# Minibinder substitutions against a LAGLIDADG domain protein

The target was a homing endonuclease LAGLIDADG domain-containing protein from core chlorophytes, possibly a single domain of it. The site comprised a helical face, a short stretch of strand and nearby loops.

Target sequence: MIQPGEKIPQEVLEQLQEANKRFSKHKKFQLYLQDLRNIFKITPVAVSTESKLYLAGFIGGEGLLNVSAKKQDSAAMGLVLDPEFSITQHMNGVGTLYLALEVFQTGRLSYKAQSNATLVFRIDNRQSLQEKVLPYIRNYVFPYCSEALKIRVVQFQNLLNLFDQKAHLRFDSFTNEILPIWHAMRKQIGQSNQTLPDLISAQNYVRDFLKKKNNFKS

Starting binder, 94 residues: DDDDDDSSSDVFRLLRRALRLARRLSREYGDYDIFYNGLQGIAYAIAHGKLPPSRYDSFLNFLIREVRRHYPNNPDAAEKYIRLFRRFFRALRR

All structures and outcomes here were computed, not measured. Each design was built on, and compared with, the best one so far, called the working design.

## 1. Y44F, R55L, R69N

With Y44F, R55L and R69N, predicted binding got worse. In the binder, Tyr44 had rested against target Pro143 and Tyr144, Arg55 had formed a salt bridge with target Glu50, and Arg69 had been peripheral. Leucine cannot pair with a charge, a plausible cost, but the variant could not be placed reliably. The starting design was kept.

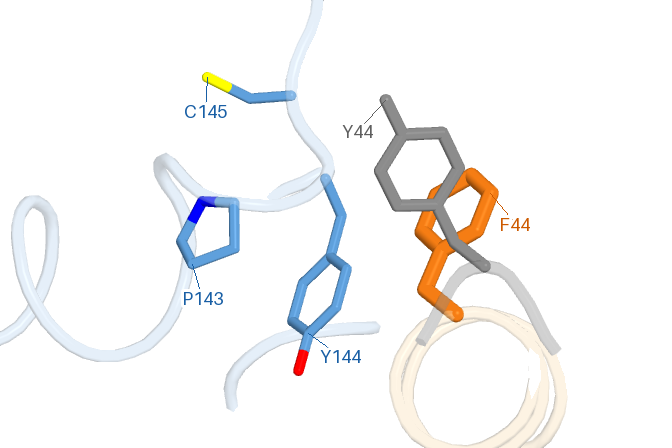
Y44F near target Pro143 and Tyr144, with the old side chain gray, the new one orange and target residues blue. Throughout, dashed lines are the polar contacts of just the one model drawn; a bond that most other predictions lack is treated as absent in the text.

## 2. I34T, F35I, F62V

Modeling suggested that I34T, F35I and F62V greatly loosened binding. Binder Ile34 had lain against target Phe58 and Gly93, Phe35 had grazed target Tyr54, and Phe62 had covered target Glu50, Ser51 and Tyr54. The smaller replacements may have removed too much nonpolar surface, though no dependable complex emerged. None was retained.

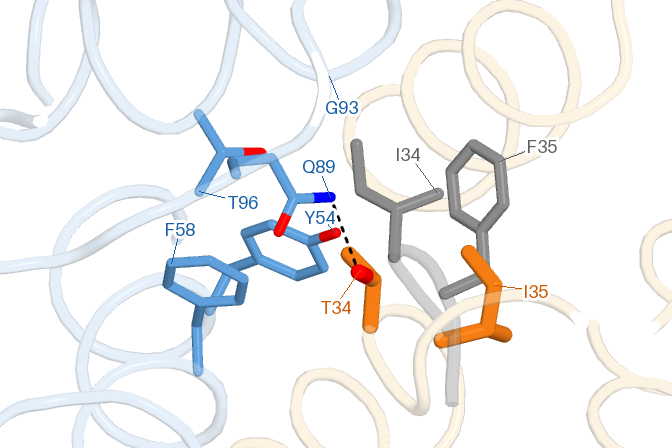
I34T and F35I near target Tyr54, Phe58 and Gly93.

## 3. F35L

The F35L variant was expected to bind much more strongly. Leucine, in the binder's second helix, only grazed target Tyr54, as phenylalanine had. Elsewhere, binder Ile42, Phe59 and Glu66 gained contact with target Leu53, Thr49 and Tyr54, respectively, while binder Arg55 left target Thr49 and His70 lost its hydrogen bond to target Asn92. The smaller side chain may have let the helices settle better. This became the working design.

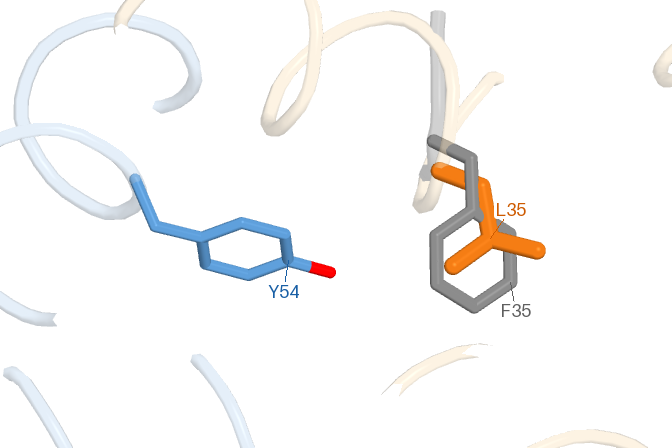
F35L beside target Tyr54.

## 4. D1S, G30Q, N37K, F62Y

For D1S, G30Q, N37K and F62Y, predicted binding improved. Binder Gln30 reached target Pro4, which glycine had hardly met. Lys37 made a salt bridge with target Glu62 in place of asparagine's hydrogen bond, though a backbone hydrogen bond to target Phe58 disappeared. Tyr62 preserved the ring's contacts, and Ser1 stayed clear of the target. All four were carried forward, their contributions unresolved.

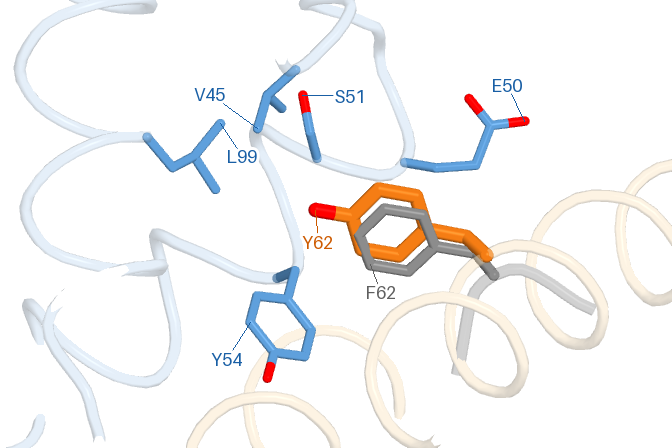
F62Y against target Glu50, Ser51 and Tyr54.

## 5. L35Q, H48Y, K50N, S58M

Following L35Q, H48Y, K50N and S58M, computed binding was sharply reduced, and the binder's placement was uncertain. Its His48 and Lys50 had flanked target Tyr144, and its Ser58 had hydrogen-bonded to target Glu50. Disturbing these contacts or making position 35 polar could have been responsible. The set was discarded.

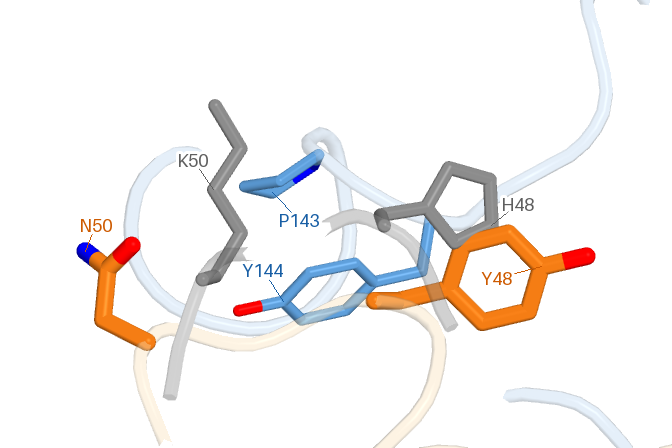
H48Y and K50N near target Pro143 and Tyr144, with the variant laid onto the earlier design's pose.

## 6. Y32N, K37Y, E66Y, R69S

Y32N, K37Y, E66Y and R69S were a large predicted loss. They removed the binder ring that had hydrogen-bonded to target His90 and the charge paired with target Glu62, and replaced side chains touching target Tyr54 and Gly95. Without a trustworthy complex, the cause stayed open. The working design stood.

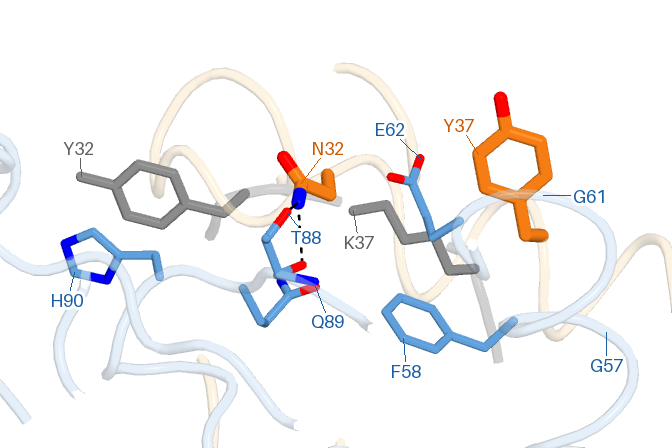
K37Y and Y32N near target Phe58, Glu62 and His90.

## 7. G41A, S58K, F59L, E66A

With G41A, S58K, F59L and E66A, predicted binding got much worse, and no reliable arrangement emerged. Binder Gly41 had sat near target Leu53 and Gly57, where even a methyl group might crowd the helices. The other positions had touched target Thr49, Glu50, Leu53 and Tyr54. Any benefit of placing lysine near that glutamate did not rescue the set, which was dropped.

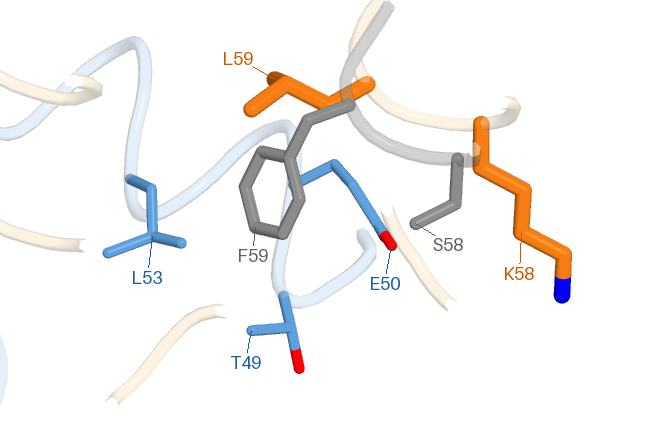
F59L and S58K near target Thr49, Glu50 and Leu53.

## 8. Y32T, K37V, G38M, F59L

Modeling suggested that Y32T, K37V, G38M and F59L loosened binding considerably. The binder again gave up its ring at target His90 and its charge at target Glu62. Methionine added bulk where glycine had skimmed target Tyr54 and Phe58, and leucine shrank a contact at target Leu53. The geometry was too uncertain to separate these effects, and nothing was kept.

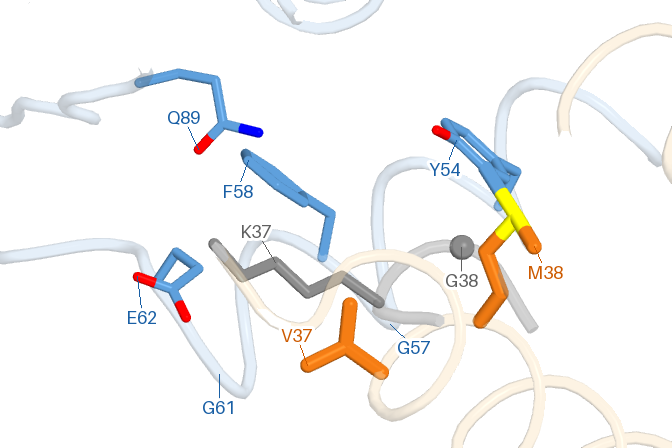
K37V and G38M near target Tyr54, Phe58 and Glu62.

## 9. L21E

The L21E variant was expected to bind more weakly. Neither residue, in the binder's first helix, made lasting target contact. Binder Ile42 lost target Leu53, while binder Lys50 gained target Pro143. The added charge may have unsettled the binder's own packing. Leucine stayed.

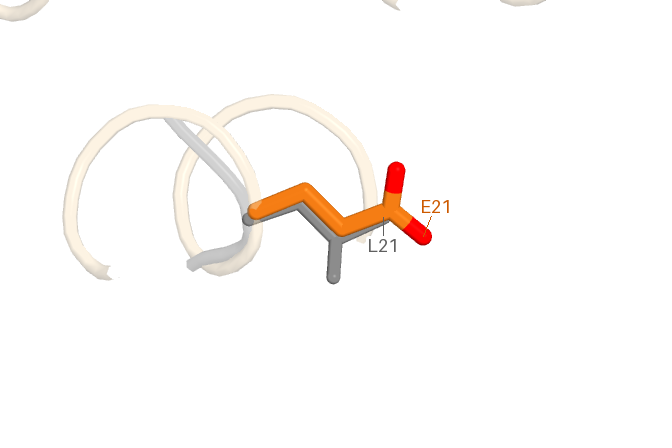
L21E, with no target residue close enough to draw.

## 10. R69E

For R69E, predicted binding deteriorated steeply. Arginine, in the binder's third helix, had touched target Gly95, whereas glutamate only brushed target Thr43 and Val45. Binder Arg65 gained target Val45, but the contacts that Ile42, Phe59 and Glu66 had acquired in design 3 vanished. The shorter, oppositely charged side chain apparently shifted the wider interface. Arginine was retained.

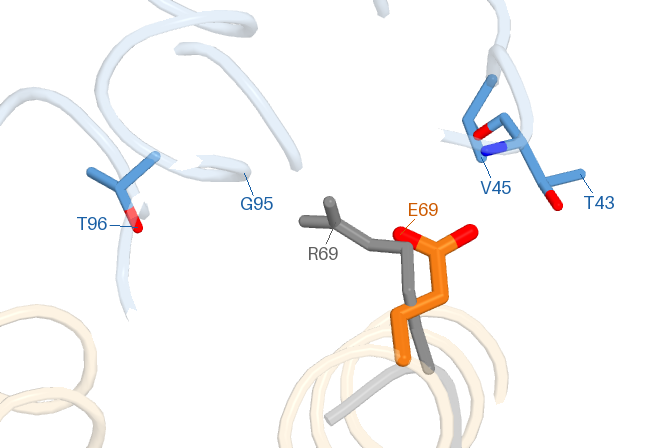
R69E near target Thr43, Val45 and Gly95.

## 11. G38A, S58N, Y62F, H70Q

Following G38A, S58N, Y62F and H70Q, computed binding was greatly reduced. Binder Ala38 pressed on target Tyr54, Asn58 touched target Glu50 without serine's hydrogen bond, and Phe62 lost that glutamate. Gln70 loosened histidine's contact with target Met1 and Asn92. Binder Ile42 also left target Leu53, perhaps because the added methyl pushed the helices apart. The set was dropped.

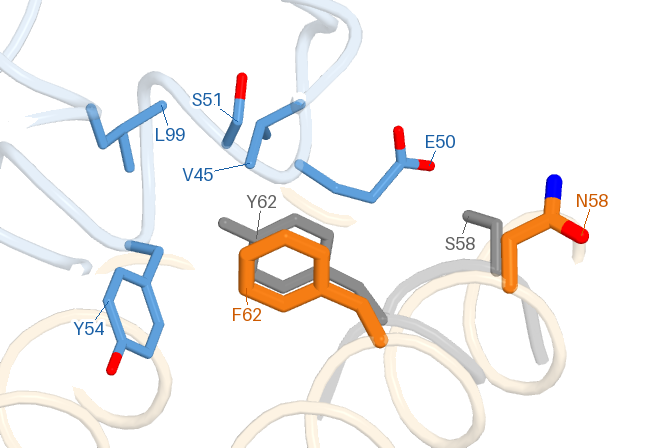
Y62F and S58N near target Glu50, Ser51 and Tyr54.

## 12. L35H

L35H was a large predicted loss. Histidine gave up leucine's faint contact with target Tyr54, too small a change to explain the result. Since phenylalanine had also fared much worse than leucine, a ring may fit poorly here. Leucine remained.

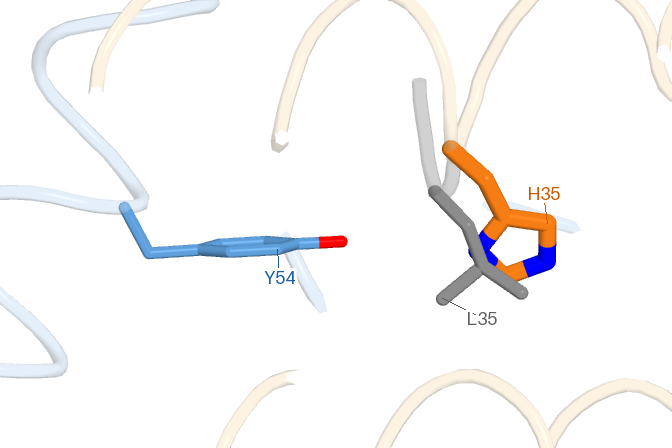
L35H beside target Tyr54.

## 13. S58A, F59A, E66Q

With S58A, F59A and E66Q, predicted binding got better. Binder Ala58 touched target Glu50 without a hydrogen bond, Ala59 relinquished target Thr49 and Leu53, and Gln66 stayed against target Tyr54. Binder Lys50 gained target Pro143, while Ala45 left target Tyr144. The contacts offered no clear explanation, although alanine's preference for helices or the removal of a negative charge might have helped. All three entered the working design.

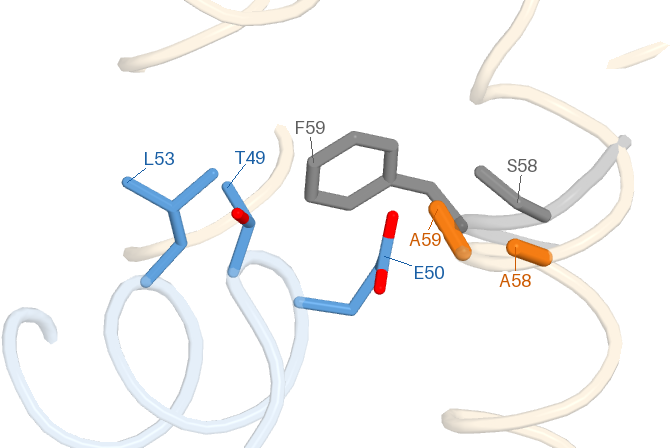
F59A and S58A near target Thr49, Glu50 and Leu53.

## 14. Q30R, I42L, Y62A

Modeling suggested that Q30R, I42L and Y62A greatly loosened binding. Binder Arg30 lost target Pro4, Leu42 moved from target Leu53 and Tyr54 to Glu50, and Ala62 lost all the ring's contacts. Uncovering the helical face probably outweighed new hydrogen bonds from binder Arg69 and His70 to the target backbone. None was kept.

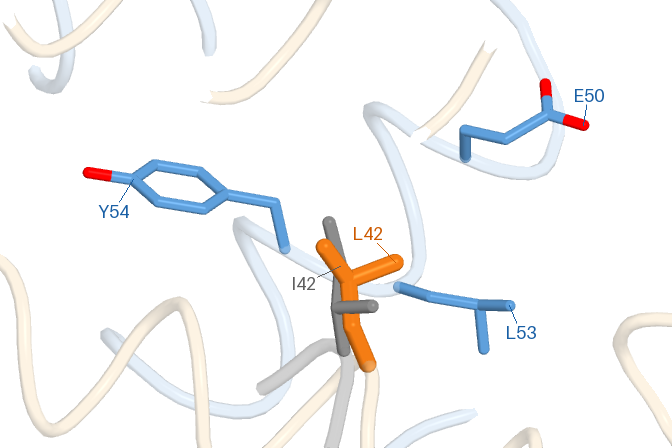
I42L near target Glu50, Leu53 and Tyr54.

## 15. D2R, F12E, Y44M

The D2R, F12E and Y44M variant was expected to bind on par with the working design. Binder positions 2 and 12 lay outside the interface. Methionine maintained tyrosine's contact with target Tyr144, suggesting that a flexible nonpolar chain could serve there. The working design was unchanged.

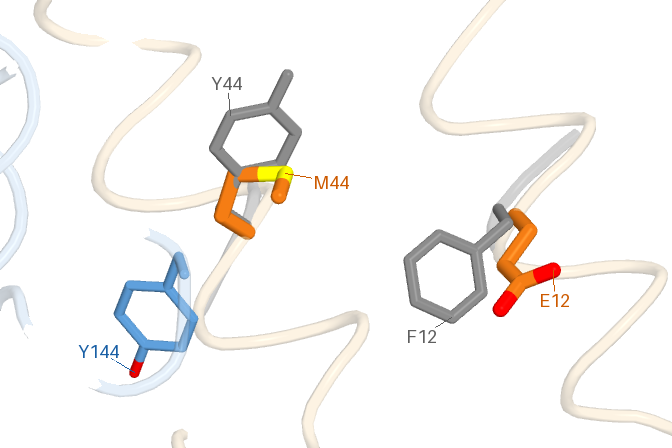
Y44M and F12E, with target Tyr144 drawn.

## 16. A91I

For A91I, predicted binding persisted essentially unchanged. Neither side chain, in the binder's fourth helix, engaged the target, and the extra bulk seemed tolerated. Alanine was kept.

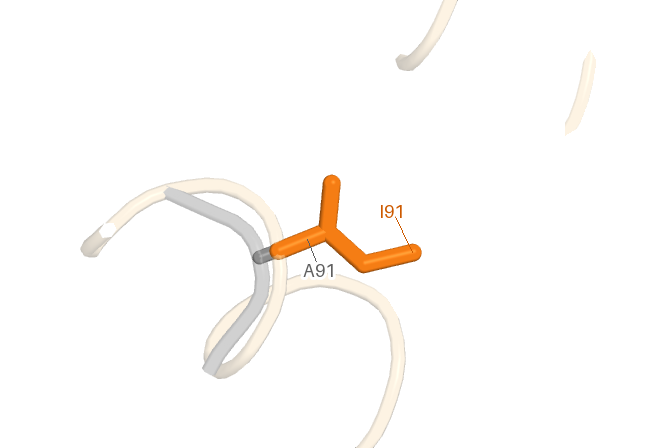
A91I, with no target residue within drawing range.

## 17. I42K, Y44F, H48Y, A58S

Following I42K, Y44F, H48Y and A58S, computed binding was sharply reduced. Binder Ile42 had nestled against target Leu53 and Tyr54, a poor setting for a charge. However, positions 44 and 48 at target Tyr144 and position 58 at target Glu50 changed too, and no credible complex emerged. The set was discarded.

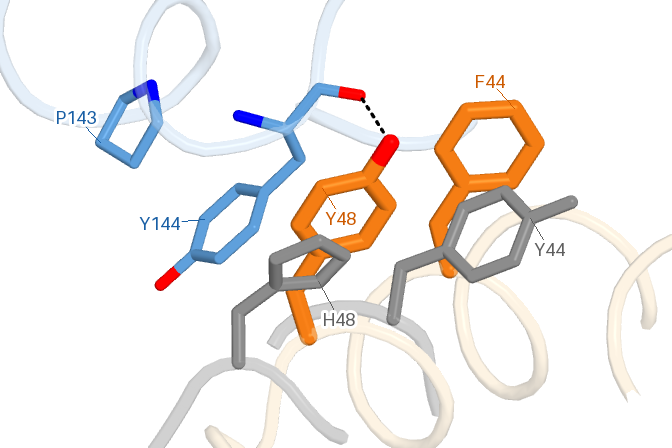
H48Y and Y44F near target Pro143 and Tyr144.

## 18. F88Y

F88Y was predicted to be roughly binding-neutral. The added hydroxyl, in the binder's fourth helix, brought no target contact. It was not carried forward.

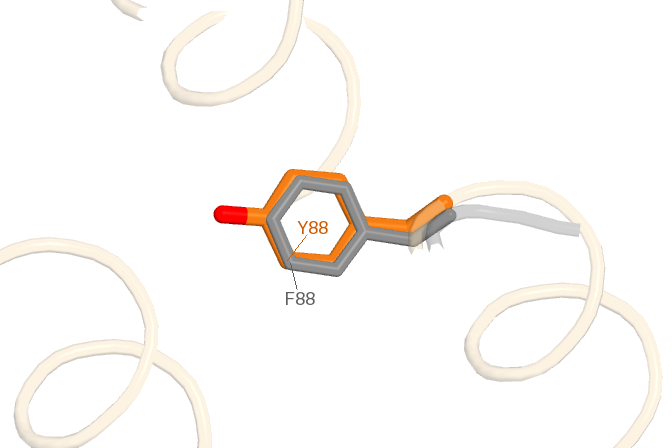
F88Y, with no target residue near enough to show.

## What the target wanted

Design 13 was the best overall, carrying D1S, G30Q, F35L, N37K, S58A, F59A, F62Y and E66Q. Its interface was modeled with confidence, and its predicted binding was far better than at the start.

Final binder: SDDDDDSSSDVFRLLRRALRLARRLSREYQDYDILYKGLQGIAYAIAHGKLPPSRYDAALNYLIRQVRRHYPNNPDAAEKYIRLFRRFFRALRR

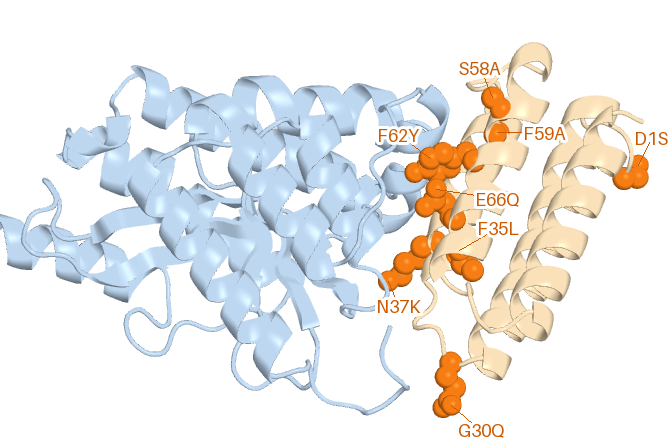
The final complex, with the target pale blue, the binder pale orange and side chains that differ from the start as orange spheres.

The predictions favored nonpolar cover for target Leu53, Tyr54 and Phe58, supplied by binder Ile34, Ile42, Ala45, Leu51, Leu63 and an aromatic ring at 62. Around that center, binder Arg55 paired with target Glu50, Tyr32 met target His90, His70 met target Met1 and Asn92, and Tyr44, His48 and Lys50 lined target Pro143 and Tyr144. Lys37 stayed against target Phe58, although its salt bridge was absent from the final model. Alanine sufficed at binder positions 58 and 59.

Single substitutions gave the clearest evidence, favoring leucine over phenylalanine or histidine at binder position 35, and disfavoring glutamate in place of Arg69 or Leu21. Evidence from combined substitutions argued more tentatively against enlarging Gly38 or Gly41, placing a charge at 42, or removing the rings at 32 and 62.